Side-chain substitutions in a minibinder against a STAS-like domain

The target is a STAS-like domain-containing protein from Gammaproteobacteria: MKIDVSELIGHTAVSRESGLKLKNILDDAIKNSVTVILDFGSVKIYASPFFNTSIAPYLGEMTIDELKIKMKFENLSTVGKSLLNQVIHNAIEFYAKEEKEQINLEDKVIKGVE

The starting design is a minibinder of 77 residues: MTFEEAKEVLRKLAEELKKKVSPRRAELFLRSAIGIVELMGEGSRFVLKIQLEDDKVIVYINGNPRVGMELDDDDNN

The site centres on the target strand Ile45 to Ala47. The binder's third strand runs alongside it, with backbone hydrogen bonds from Gly68 to target Tyr46 and from Arg66 to target Ser48. The binder's second helix covers target Val14, Arg16, Ile45 and Pro49, while its second and third strands meet a target helix bearing Val79 and Gln86.

All structures and binding effects described here are predicted, and none has been measured. Each mutant is made from and compared with the reference, the best design up to that point.

Mutant 1. Ile36Tyr alters a second-helix residue that rests on target Pro49. The mutant is predicted to be the weaker binder, and the starting design remains the reference. Tyrosine reaches the same proline and finds no new partner, so its ring may be more bulk than the position can use.

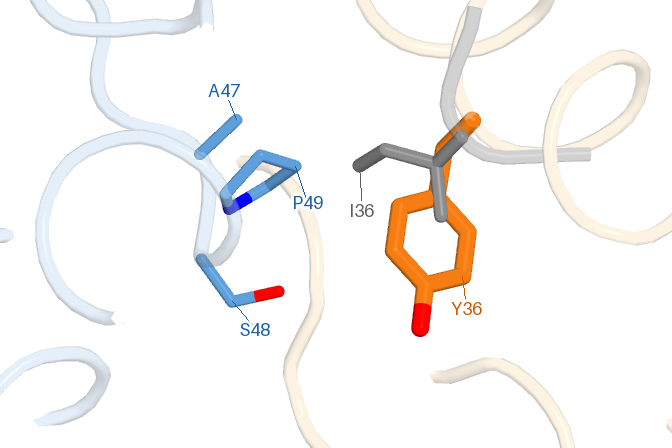
Ile36Tyr beside target Ala47, Ser48 and Pro49, with the old side chain in gray, the new one in orange and target residues in blue. These views use one predicted model apiece and draw its polar contacts as dashes; the text counts only contacts that most of the models share.

Mutant 2. Val67Trp replaces the third-strand valine lying against target Ala47. The substitution reduces predicted binding and is dropped. The indole spans target Ala47 and Ile45, while binder Phe29 loses contact with that isoleucine, suggesting that the two rings compete for space.

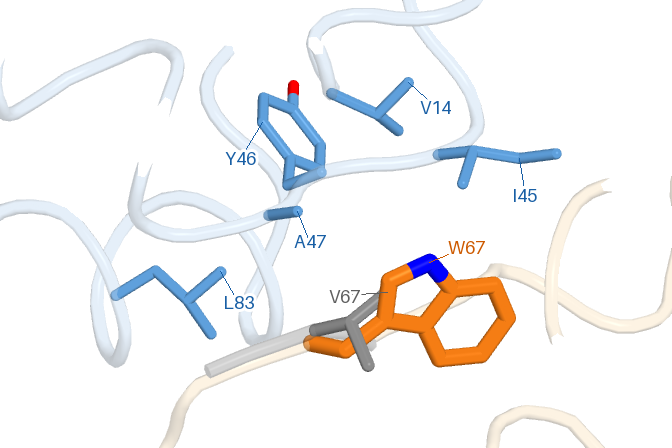
Val67Trp with target Val14, Ile45, Tyr46 and Ala47.

Mutant 3. Phe29Met and Ser32Phe change second-helix residues that touch target Ile45 and Val14, respectively. The modelled complex is looser than with the reference, which stands. Phe32 spreads over target Thr12, Val14 and Ile45, but Met29 only grazes the isoleucine. Either the missing ring at 29 or crowding at 32 could be responsible.

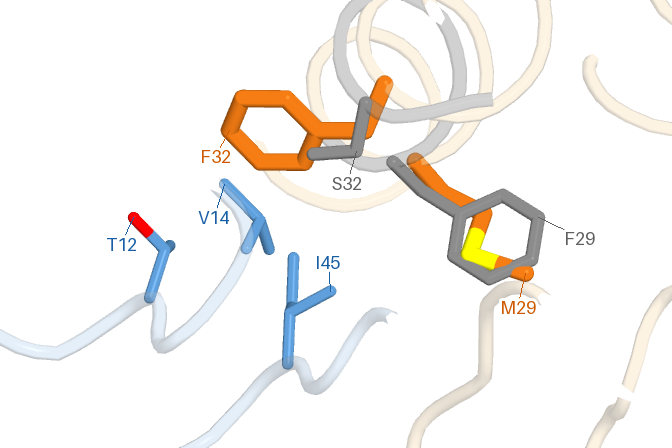
Phe29Met and Ser32Phe with target Thr12, Val14 and Ile45.

Mutant 4. Lys56Tyr replaces a second-strand lysine in contact with target Val79. It is expected to make binding far tighter, and the mutant becomes the reference. Tyrosine covers both Thr78 and Val79 of the target, whose methyl groups probably suit a flat ring better than a flexible, charged chain. Binder Glu70 also loses a hydrogen bond to the backbone of target Val79 and pairs its own backbone with that of target Lys44.

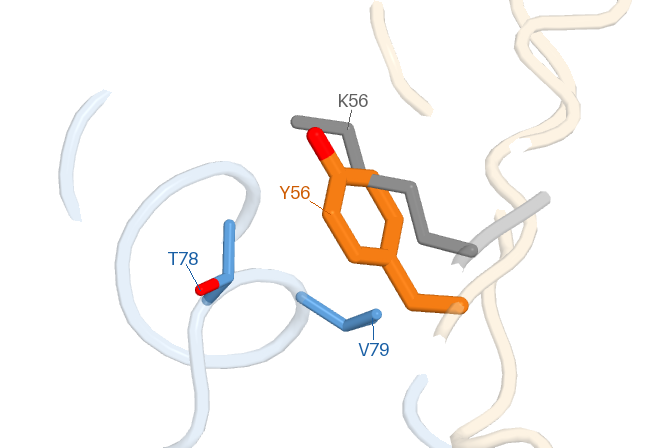
Lys56Tyr with target Thr78 and Val79.

Mutant 5. Asn64Gln lengthens a third-strand side chain that leans on target Gln86. This binder is predicted to bind more avidly than the reference and takes its place. Gln64 keeps the contact and adds a hydrogen bond to target Asn90, presumably because the extra methylene brings its amide within reach. The backbone of binder Arg66 gains a hydrogen bond to target Ser48.

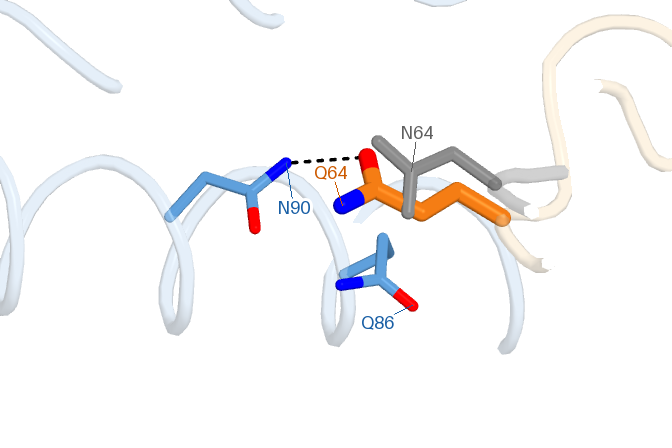
Asn64Gln with target Gln86 and Asn90.

Mutant 6. Ile36Val trims the residue over target Pro49, and Val37Leu enlarges a helical neighbour with no lasting target contact. The computed result is a gain in affinity, and both enter the reference. Val36 still meets the proline, and binder Leu39 now lies against target Pro49 as well as Arg16. The helix may settle more snugly, though neither substitution can be credited alone.

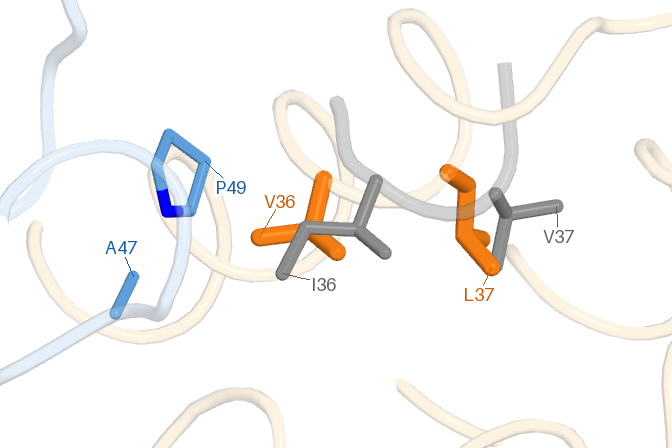
Ile36Val and Val37Leu with target Ala47 and Pro49.

Mutant 7. Glu70Asp shortens a third-strand residue that touches and hydrogen-bonds to target Lys44 and Ser77, while Asp74Leu alters a loop residue without a steady partner on the target. The mutant is predicted to be neither stronger nor weaker, so the reference stays. Asp70 keeps the hydrogen bonds and loses the packing, which may therefore matter little.

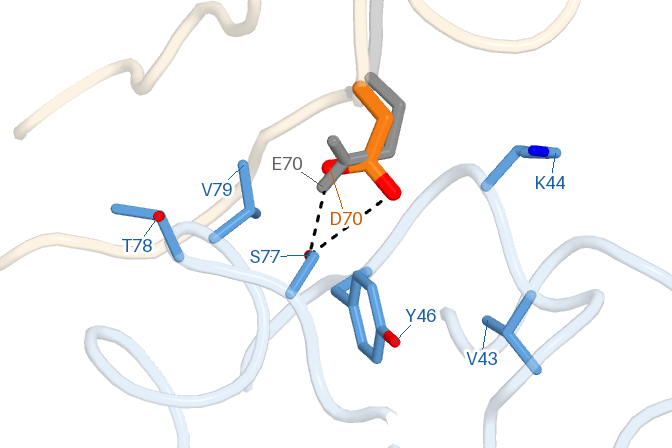
Glu70Asp with target Lys44, Tyr46 and Ser77.

Mutant 8. Tyr56Trp enlarges the ring covering target Thr78 and Val79. It lowers computed binding and is not kept. The indole retains target Val79 but leaves Thr78 for Lys44, Tyr46 and Ser77. Binder Glu70 lets go of that serine and forms a salt bridge with the lysine, and binder Phe29 parts from target Ile45. The larger ring seems to disturb the surrounding interface.

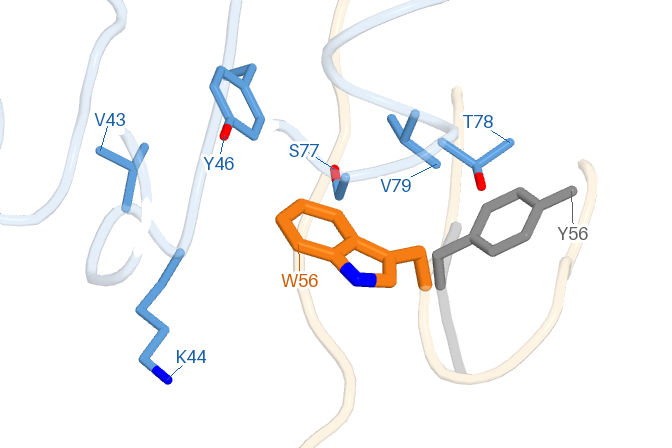
Tyr56Trp with target Lys44, Tyr46, Ser77, Thr78 and Val79.

Mutant 9. Arg25Phe changes a second-helix residue lying on target Lys44 and Ile45, and Gly68Tyr adds a side chain where the backbone pairs with target Tyr46. The predicted complex is looser, and both are discarded. Phe25 trades target Ile45 for His11. Tyr68 keeps the pairing, contacts target Tyr46, Val79 and Gly80, and hydrogen-bonds to target Ser77. Binder Tyr56 loses target Thr78, perhaps crowded by the new tyrosine, although either substitution could carry the cost.

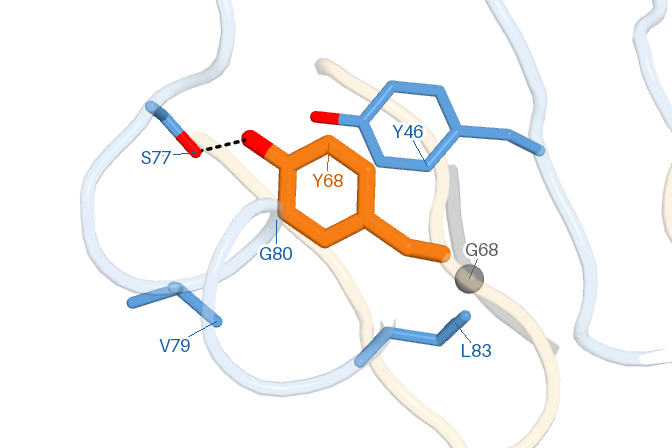
Gly68Tyr with target Tyr46, Ser77, Val79 and Gly80.

Mutant 10. Ser32Leu enlarges the residue on target Val14, and Gln64Trp replaces the amide that meets target Gln86 and Asn90. Together they are expected to weaken binding, leaving the reference unchanged. Leu32 adds target Thr12 and Ile45, while Trp64 touches both former partners without the hydrogen bond. That lost bond is a plausible cause, as is bulk at 32.

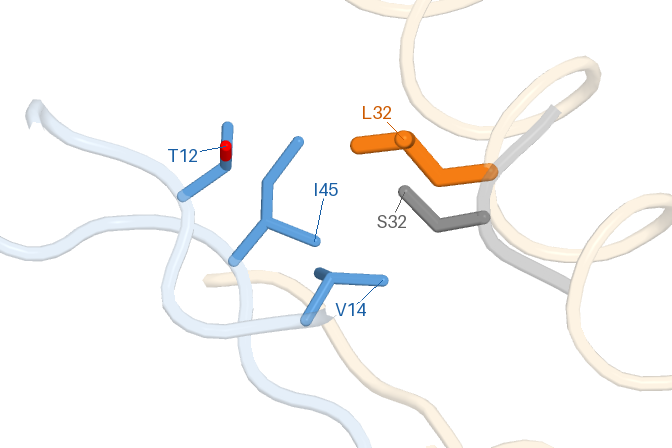
Ser32Leu with target Thr12, Val14 and Ile45.

Mutant 11. Val67Trp, at the contact with target Ala47, is combined with Asn77Tyr, at a loop residue hydrogen-bonded to target His11. This binder is predicted to bind far less avidly than the reference and is set aside. Trp67 stays on the alanine, and Tyr77 touches target His11 and Lys44 without the hydrogen bond. Binder Arg25 loses target Lys44 and Ile45, and binder Phe29 again leaves that isoleucine. The tryptophan probably intrudes as in mutant 2, with the loop change perhaps adding to the penalty.

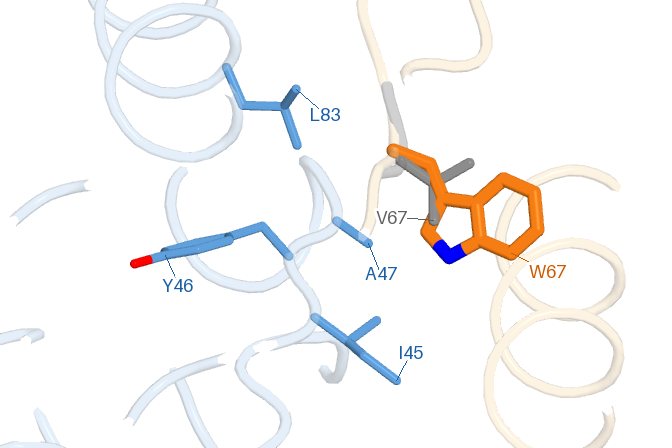
Val67Trp with target Ile45, Tyr46, Ala47 and Leu83.

Mutant 12. Phe29Ile removes the ring resting on target Ile45. The computed result is a loss in affinity, so phenylalanine stays. Ile29 scarcely reaches its partner, and binder Glu70 and Asp72 lose their packing and salt bridge, respectively, with target Lys44. As with methionine here, hydrophobicity alone appears insufficient to hold the contact.

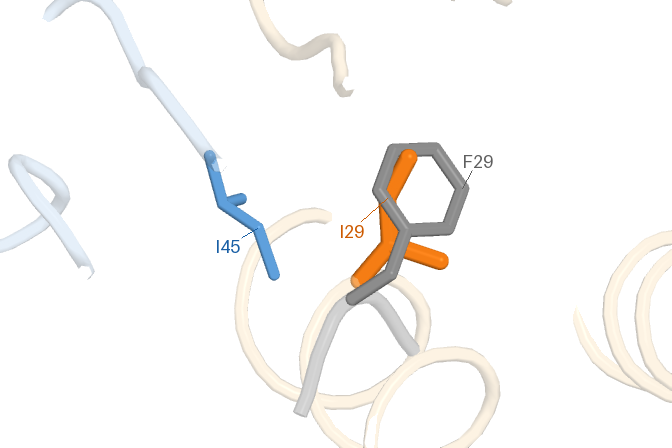
Phe29Ile with target Ile45.

Mutant 13. Tyr56Phe takes the hydroxyl from the ring on target Thr78 and Val79, and Asp72Asn neutralizes a loop residue salt-bridged to target Lys44. The mutant is modelled as neither stronger nor weaker and is not adopted. Phe56 keeps both contacts, while Asn72 disengages. This suggests that the ring at 56 matters more than its hydroxyl.

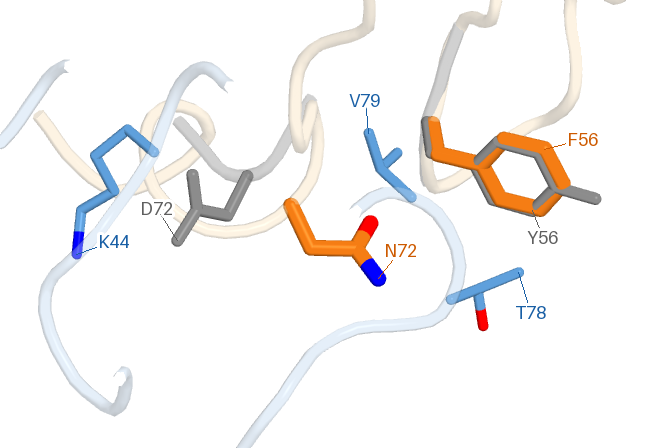
Tyr56Phe and Asp72Asn with target Lys44, Thr78 and Val79.

Mutant 14. Arg25Tyr replaces the arginine lying across target Lys44 and Ile45. It does not appreciably alter predicted binding, and arginine is retained. Tyrosine covers the same residues, so the position probably contributes surface more than charge.

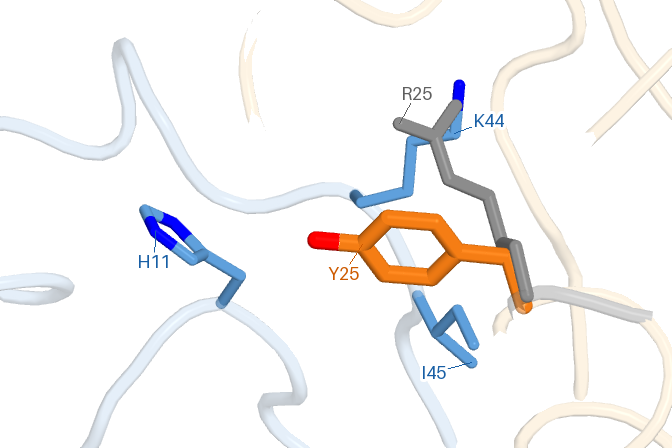
Arg25Tyr with target His11, Lys44 and Ile45.

Mutant 15. Leu28Val shortens a second-helix residue that only brushes target Thr12 and Ile45, and Ser32Val changes the contact with target Val14. The modelled complex is about as tight as with the reference, which stands. Val32 keeps its partner, and Val28 settles on target Ile45 as binder Arg25 leaves it, possibly an even exchange.

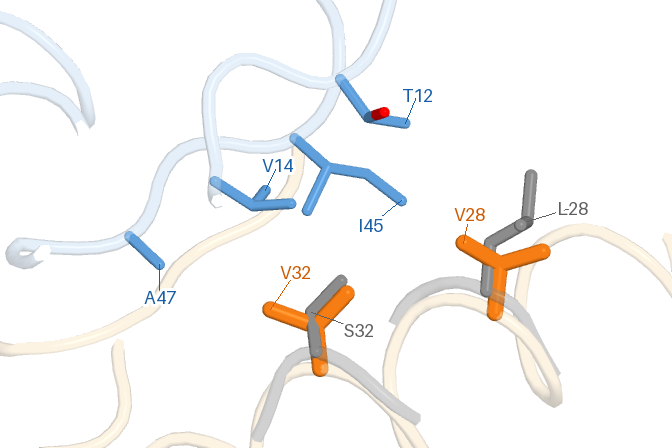
Leu28Val and Ser32Val with target Thr12, Val14 and Ile45.

Mutant 16. Tyr56Asn removes the ring on target Thr78 and Val79, and Pro65Met replaces a third-strand proline that touches target Gln86 and hydrogen-bonds through its backbone to target Ser48. The pair is expected to make binding weaker and is dropped. Asn56 reaches only target Val79, while Met65 turns to target Val79, Ser82 and Leu83. Binder residues 65 and 66 each lose a hydrogen bond to target Ser48. Both the missing ring and a shifted strand may contribute.

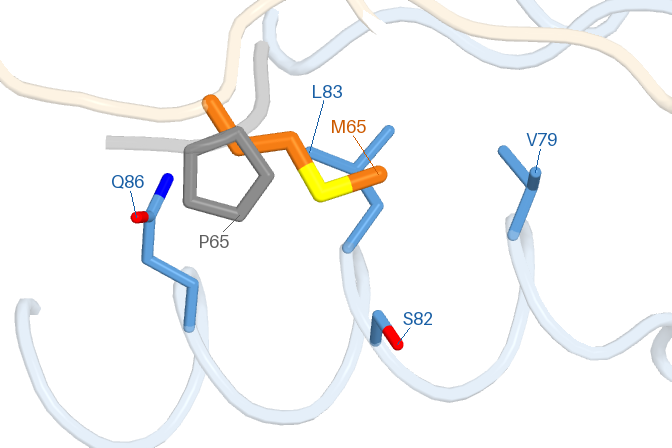
Pro65Met with target Val79, Ser82, Leu83 and Gln86.

Mutant 17. Asp72Asn, now alone, removes the charge paired with target Lys44. This binder is predicted to bind about as avidly as the reference, which is kept. Asn72 has no persistent target contact, so the salt bridge seems worth little, as is common for ion pairs exposed to water.

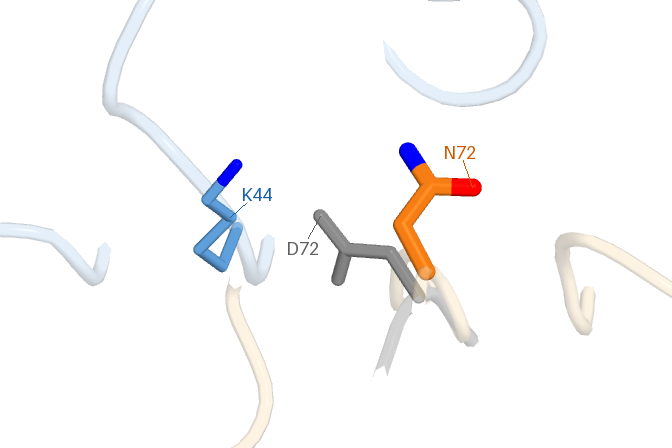
Asp72Asn with target Lys44.

The best design overall is mutant 6, carrying Ile36Val, Val37Leu, Lys56Tyr and Asn64Gln. Its interface is modelled with confidence, and its predicted binding is far stronger than that of the starting design.

Its sequence is: MTFEEAKEVLRKLAEELKKKVSPRRAELFLRSAIGVLELMGEGSRFVLKIQLEDDYVIVYINGQPRVGMELDDDDNN

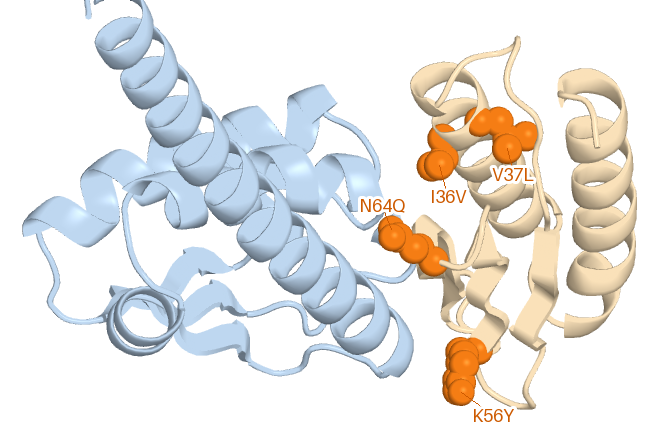
The final complex, with the target in pale blue, the binder in pale orange and side chains that differ from the start as orange spheres.

Against this target, the predictions favor a binder strand whose residues 66, 68 and 70 pair with the backbone of target Ser48, Tyr46 and Lys44, flanked by closely sized side chains. Position 56 does best with a six-membered aromatic ring over target Thr78 and Val79, position 64 with a glutamine reaching target Asn90, and position 29 with phenylalanine on target Ile45. Compact valines suit position 67 on target Ala47 and, together with binder Leu37, position 36 on target Pro49. There is latitude for tyrosine at 25, valines at 28 and 32, aspartate at 70 and asparagine at 72.

The predictions disfavor tryptophan at 56 or 67, tyrosine at 36 and loss of the ring at 29. Large side chains at 32, 64 and 68 are also suspect, though seen only in double mutants. Added contact tends not to help when it displaces a neighbour that already fits.